# Nanobody variants against a Photobacterium ASCH domain-containing protein

The target was an ASCH domain-containing protein from Photobacterium.

Target sequence: MLKMAIIDLLFLSRFEEDILAGKKTITIRDEADSHYEVGSRVNGVIYEESRVFCQLDITGVEPVSIDALNQSHAERENMPLSVLKDVLEEIYPKTRDLYVVSFQLVAK

Starting nanobody sequence: EVQLVESGGGLVQPGRSLTLSCAASGFTYPIEMMGWYRQAPGKQRELVAAITDRGTNYADSVKGRFTISRDNAKNSIYLQMNSLRPEDTALYYCAAAAPSFPDPYWGQGTQVTVSS

Here is the predicted structure of the unmutated complex.
């Protein structure tokens, strides 16, 4: 049985600039896309192009209820809290239990 | 409620063709990206083909064999898969994103198995 190695963390292209500027330092995923290893280094990859644009160190993977999301999460996602909750309910309608994946941009 | 409904998967022999379909409904804002991604056992999900208003992108491994198309009136995309190989065996996911989405919405997937 092959062990799956998670080497890529994917983002929509609209977030590339925010991640490179250090304005977006978390991404919120469901359980199926939460198995990043803390302390590992992954490629930041653009969904639409399959293009590596940076490297990121995974600094945390923490469970969160969508109801417990707060202003700190919204700031680290670089979007308003009400928008963040609305869009997460739209794309993850069947679960209240999500995961905050934290990362730090690798310099150079 | 947002939905992506994939269809068209199946078991086929190498060298044959399949067409996958994905219909999107229930999105609050206009969809700005749709695409096909696949996940084989033991691997991460990878891009197959994506389409935006600015154009299309394909994984190198499928260029010349697969074609993505979009019917904006139906909010649907299709993947024509020609010259299928065993290496194309995977669960194929439709994905869609609208403005402000932090991540794409994912369909449930449709299995494609290429085996002699």
């Amino acid at each position: 049985m092959l062990k799956m190695a998670i080497i890529d963390l994917l983002f929509l292209s609209r977030f590339e600039e925010d991640i490179l500027a250090g304005k977006k330092t978390i991404t919120i995923r469901d359980e199926a896309d939460s198995h990043y290893e803390v302390g590992s280094r992954v490629n930041g990859v653009i969904y639409e192009e399959s293009r590596v644009f940076c490297q990121l160190d995974i600094t945390g993977v923490e469970p969160v209820s969508i109801d417990a999301l707060n202003q700190s999460h919204a700031e680290r996602e670089n979007m308003p809290l009400s928008v963040l909750k609305d869009v997460l309910e739209e794309i993850y309608p069947k679960t209240r239990d999500l995961y905050v994946v934290s990362f730090q941009l690798v310099a150079k | 409620e947002v939905q992506l409904v994939e269809s068209g998967g199946g078991l086929v022999q190498p060298g044959r063709s399949l067409t996958l379909s994905c219909a999107a409904s229930g999105f609050t804002y206009p969809i700005e990206m749709m695409g096909w991604y696949r996940q084989a056992p033991g691997k991460q999900r990878e891009l197959v083909a994506a389409i935006t208003d600015r154009g299309t992108n394909y994984a190198d491994s499928v260029k010349g064999r697969f074609t993505i198309s979009r019917d904006n009136a139906k909010n649907s995309i299709y993947l024509q898969m020609n010259s299928l190989r065993p290496e194309d065996t995977a669960l194929y996911y439709c994905a869609a994103a609208a403005p402000s989405f932090p991540d794409p919405y994912w369909g449930q997937g449709t299995q494609v198995t290429v085996s002699s």

All structures and outcomes here were computed, not measured, and remain unverified predictions.

## CDR3 and the CDR2 contact with target Glu48

The first mutation, P104A, replaced a CDR3 proline that rested against target Leu12 and Tyr47 (numbering is sequential along each chain). In the prediction, it seemed to diminish affinity sharply relative to the start. No reliable pose emerged, but alanine probably gave up both the ring's packing and its restraint on the loop.

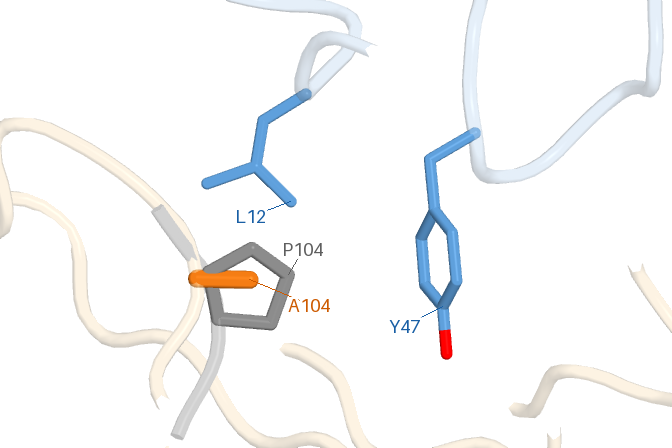
P104A beside target Leu12 and Tyr47, with the old side chain gray, the new one orange and target residues blue. Only one of the repeated predictions is pictured each time, with dashes for its possible hydrogen bonds; the text counts only contacts that most of the models share.

The A50V variant, also built from the start, enlarged a CDR2 residue touching target Glu48. It was the stronger predicted binder and became the current lead. Val50 still met Glu48, perhaps filling the space more snugly, although binder Asn57 lost its contact with target Glu49.

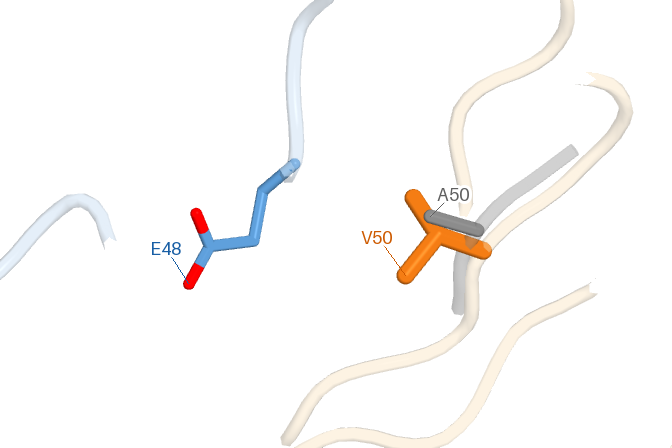
A50V beside target Glu48.

P102S replaced a CDR3 proline lying against the target helix at Val87, Leu88 and Ile91. Compared with the current lead, it produced far looser predicted binding. The complex could not be modelled with confidence. A flexible, polar serine presumably suited this hydrophobic surface poorly.

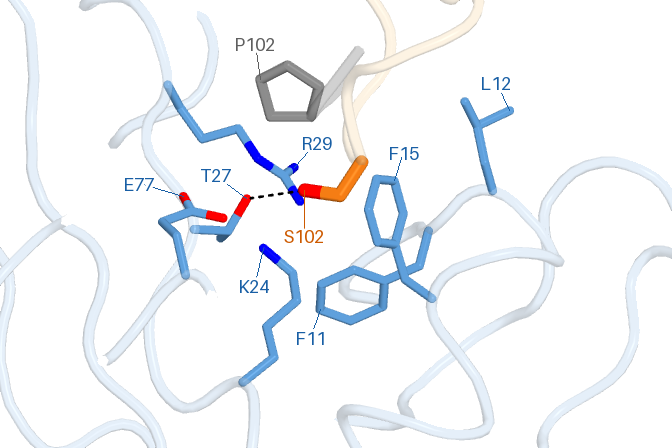
P102S with target residues including Leu12, Phe15, Arg29 and Glu77.

V50H put histidine in place of the valine touching target Glu48. This variant looked like a much worse predicted binder than the current lead. Its placement was uncertain, and the larger, polar ring may not have fitted where alanine and valine did.

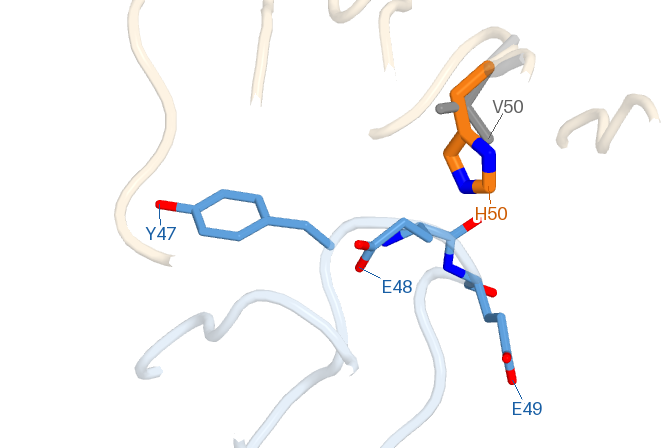
V50H laid onto the earlier pose, with target Tyr47, Glu48 and Glu49.

## CDR3 along the target helix

P99L changed a CDR3 proline that only grazed target Arg14. It seemed to diminish predicted affinity. Leucine reached Arg14 no better, while binder Pro102 lost target Leu88. Binder Asp103 moved away from the like-charged target Asp33 but lost its hydrogen bond to target Tyr47, suggesting a costly shift of the loop.

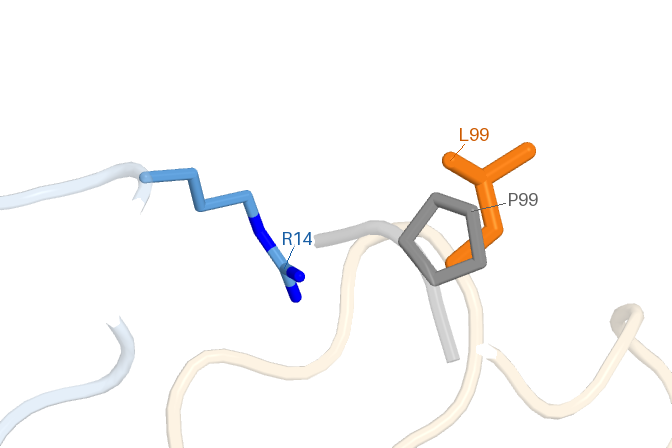
P99L beside target Arg14.

The S100W variant was built from the current lead, whose CDR3 serine made only marginal contact with target Arg14, Met79, Val83 and Val87. It was the stronger binder in the model and was carried forward. Trp100 settled against Met79 and Val83, probably covering hydrophobic surface that serine was too small to bury.

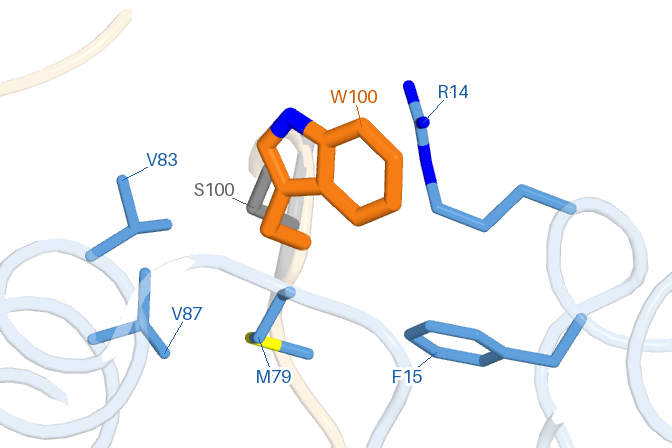
S100W with target Arg14, Phe15, Met79, Val83 and Val87.

W100V shrank that side chain on target Met79 and Val83. Against the current lead, it produced looser computed binding. Valine touched target Val87 instead, apparently lacking tryptophan's reach, and binder Glu32 lost a salt bridge to target Arg14. New contacts from binder Tyr29 to the helix, and from the binder's Pro99 backbone to Arg14, did not compensate.

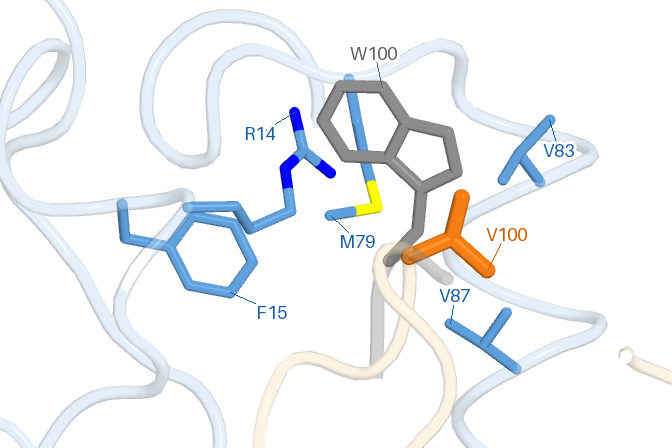
W100V with target Arg14, Phe15, Met79, Val83 and Val87.

V50A, W100G and F101S together altered the valine on target Glu48, the tryptophan on target Met79 and Val83, and the CDR3 phenylalanine on target Val87, Glu90 and Ile91. The variant looked like a far worse predicted binder than the current lead. It found no dependable pose. Lost hydrophobic bulk was a plausible cause, though no single mutation could be blamed.

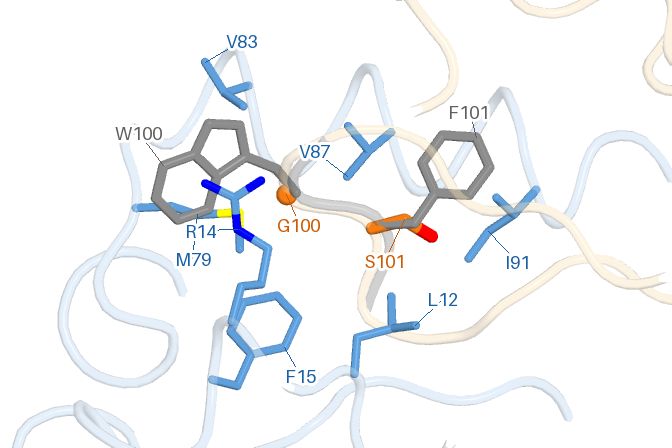
F101S and W100G with target residues including Met79, Val83, Val87 and Ile91.

Y105R replaced a CDR3 tyrosine that leaned on target Ile91. It seemed to leave predicted affinity intact, and the lead stayed unchanged. Arginine contacted target Ile91 and Pro93 and hydrogen-bonded to the backbone of target Glu90 and Ile91. These gains may only have balanced the lost ring and the cost of desolvating a charge.

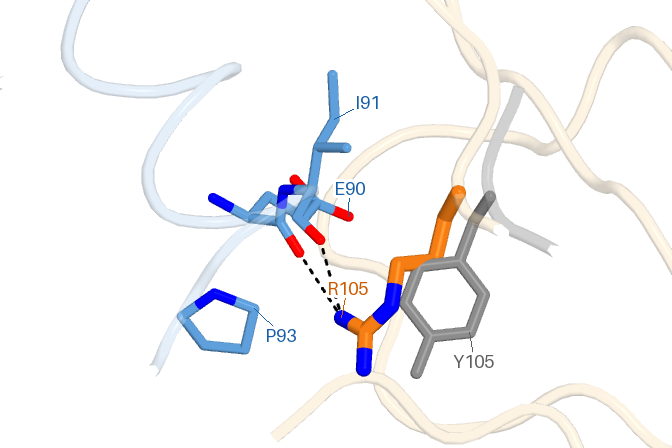
Y105R with target Glu90, Ile91 and Pro93.

## Around target Arg14 and Glu90

The E32R variant was built from the current lead by reversing the CDR1 charge that paired with target Arg14. It was much the weaker predicted binder. No convincing complex formed, consistent with a salt bridge turning into repulsion between arginines.

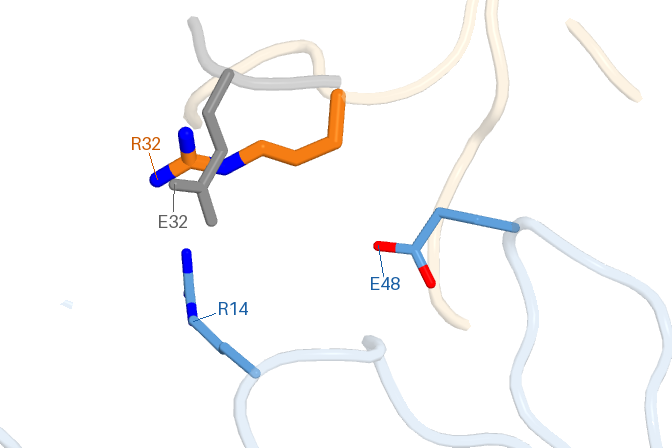
E32R with target Arg14 and Glu48.

Y29N changed a CDR1 tyrosine that brushed target Asp86 and Glu90. Compared with the current lead, it produced roughly equivalent modelled binding and was not kept. Asn29 still skimmed Glu90, and binder Trp100 gained contact with target Arg14. The tyrosine ring apparently contributed little in this lead.

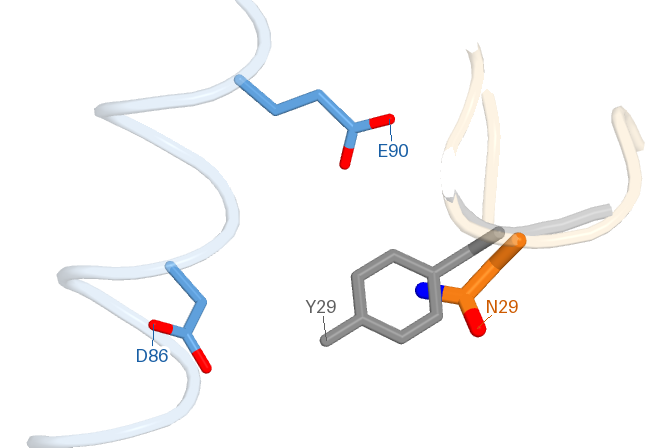
Y29N with target Asp86 and Glu90.

Y29H, E32M and P102V jointly replaced that tyrosine, the glutamate paired with target Arg14, and the proline on target Val87, Leu88 and Ile91. In the model, this looked like a far worse binder than the current lead. His29 remained peripheral, Met32 held no stable contact, Val102 moved to target Met79, and binder Phe101 lost Val87. The missing salt bridge and disturbed helix packing could both have mattered.

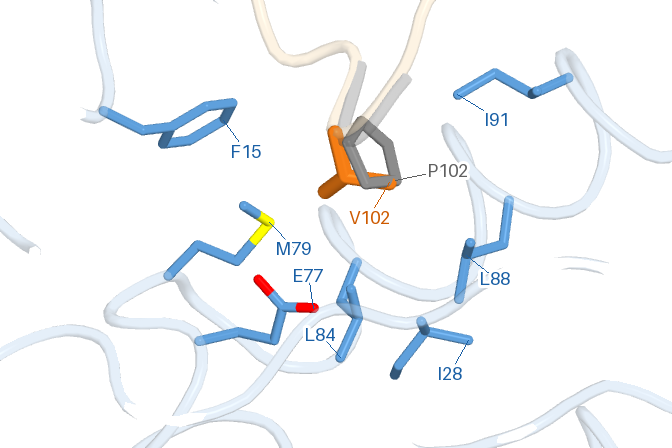
P102V with target residues including Met79, Leu84, Leu88 and Ile91.

R54G, P99T and Y105R changed a CDR2 arginine with no lasting target contact, the proline at the edge of target Arg14 and Val87, and the tyrosine on target Ile91. Together they seemed to enhance predicted affinity, and all three entered the current lead. Gly54 stayed off the target and Thr99 remained marginal, while Arg105 met target Ile91 and Pro93 and hydrogen-bonded to the backbone of target Glu90.

Elsewhere, binder Tyr29 gained target Val87, binder Trp100 gained target Pro80, binder Leu47 traded target Ser50 for Glu48, and binder Pro102 lost target Leu88. Since Y105R alone had been neutral, the benefit probably involved the other mutations or the combination, perhaps through a small reseating of the nanobody.

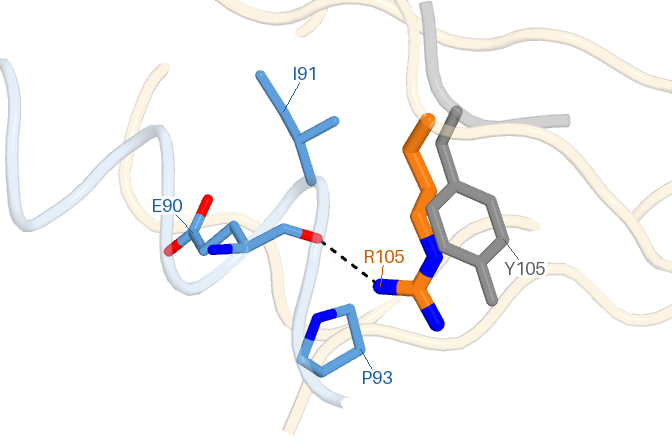
Y105R with target Glu90, Ile91 and Pro93.

A variant with F27Y, V50A and T99K was built from this lead, in which CDR1 Phe27 grazed target Glu90, Val50 touched target Glu48, and Thr99 skimmed target Arg14 and Val87. It was the weaker predicted binder. Tyr27 and Ala50 kept similar contacts, but Lys99 pressed against the like-charged Arg14. Among other shifts, binder Trp100 lost target Pro80 and binder Pro102 lost Val87. Repulsion and the reversal of A50V were both plausible costs.

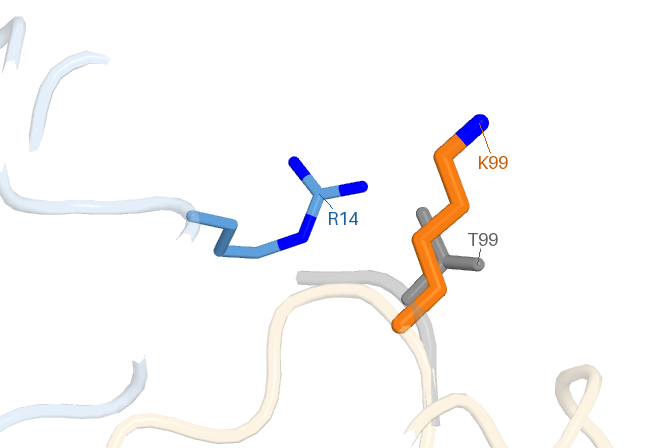
T99K beside target Arg14.

## The patch around target Leu12

M33F replaced a CDR1 methionine lying against target Glu48. Compared with the current lead, it produced looser predicted binding. Phe33 kept Glu48 and added target Leu12, so the contacts did not explain the decline. A rigid ring may have fitted less comfortably than flexible methionine.

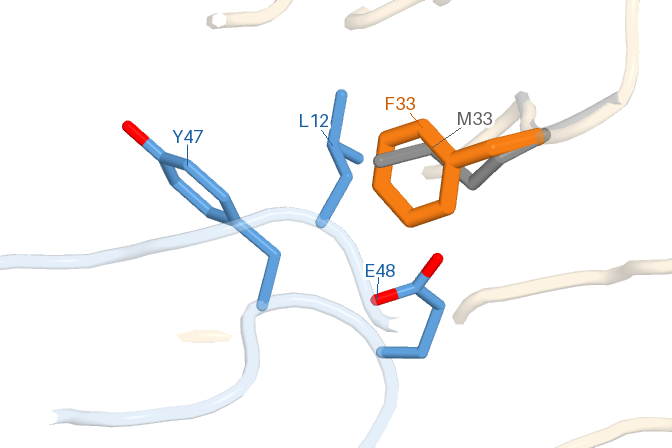
M33F with target Leu12, Tyr47 and Glu48.

P104V exchanged the proline on target Leu12 and Tyr47 for valine. The variant looked like a far worse predicted binder than the current lead. Valine kept both partners, and little changed elsewhere. Taken with P104A, this suggested that proline's shape or backbone restraint mattered more than hydrophobic contact alone.

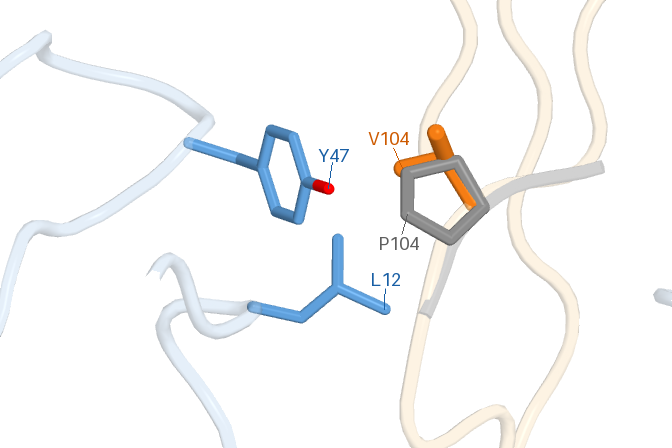
P104V with target Leu12 and Tyr47.

## The aromatic residues of CDR1

F27I replaced the phenylalanine that only just reached target Glu90. It seemed to diminish computed affinity greatly. Ile27 had no persistent target contact, and binder Trp100 gained target Val87. Such small changes did not account for the loss; the ring may instead have supported the fold of CDR1.

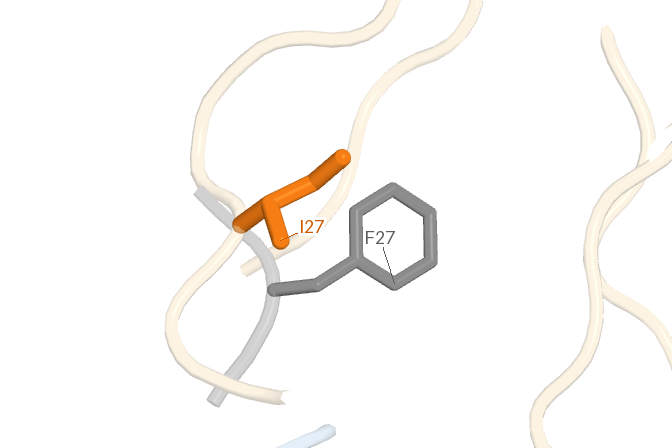
F27I with the old binder laid onto the new pose and no target residue near enough to draw.

The Y29W variant was built from the current lead, where Tyr29 now lay against target Val83 and Val87. It was predicted to be the weaker binder. Trp29 kept Val87 but exchanged Val83 for target Asp86, possibly a poorer partner for a large hydrophobic ring. Binder Pro102 gained target Ile91, while binder Leu47 lost target Glu48.

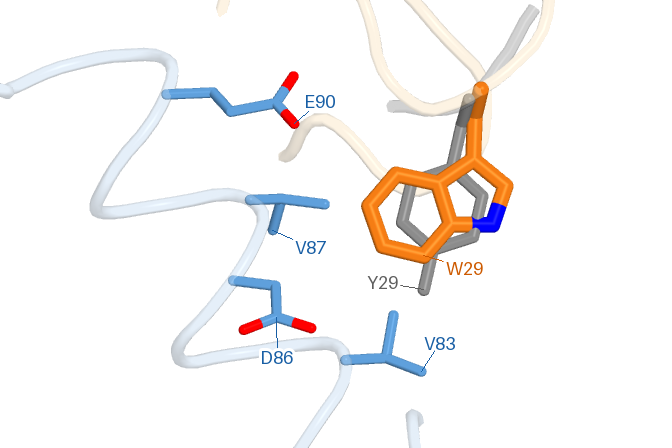
Y29W with target Val83, Asp86, Val87 and Glu90.

## The whole interface

The best design carried A50V, R54G, P99T, S100W and Y105R. It was predicted to bind far better than the start, with a confidently modelled interface.

Final nanobody sequence: EVQLVESGGGLVQPGRSLTLSCAASGFTYPIEMMGWYRQAPGKQRELVAVITDGGTNYADSVKGRFTISRDNAKNSIYLQMNSLRPEDTALYYCAAAATWFPDPRWGQGTQVTVSS

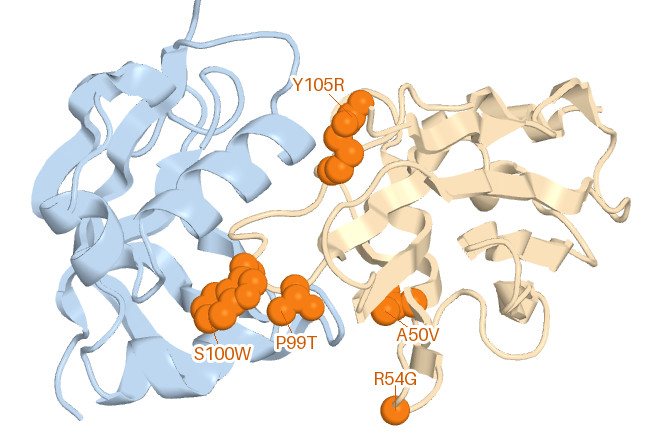
The final complex, with the target pale blue, the binder pale orange and side chains that differ from the start as orange spheres.

The predictions favored hydrophobic coverage of the target surface from Met79 to Ile91. That meant a large aromatic at binder position 100, with Phe101 and Pro102 alongside. Binder Pro104 suited target Leu12 and Tyr47 far better than alanine or valine. Against target Glu48, the preference was for a compact valine at binder position 50 and a flexible methionine at 33.

The favored polar contacts paired binder Glu32 with target Arg14, and binder Asp103 with target Arg29, Tyr47 and Tyr92, although Asp103 was never varied. Nor were binder Tyr37 and Trp106, framework residues that rested on target Tyr47. Binder position 105 accepted tyrosine or arginine, and position 27 preferred phenylalanine to isoleucine despite scarcely reaching the target.

The predictions argued against placing positive charge near target Arg14, replacing binder Pro102 or Pro104, and adding bulkier rings at binder positions 29, 33 or 50.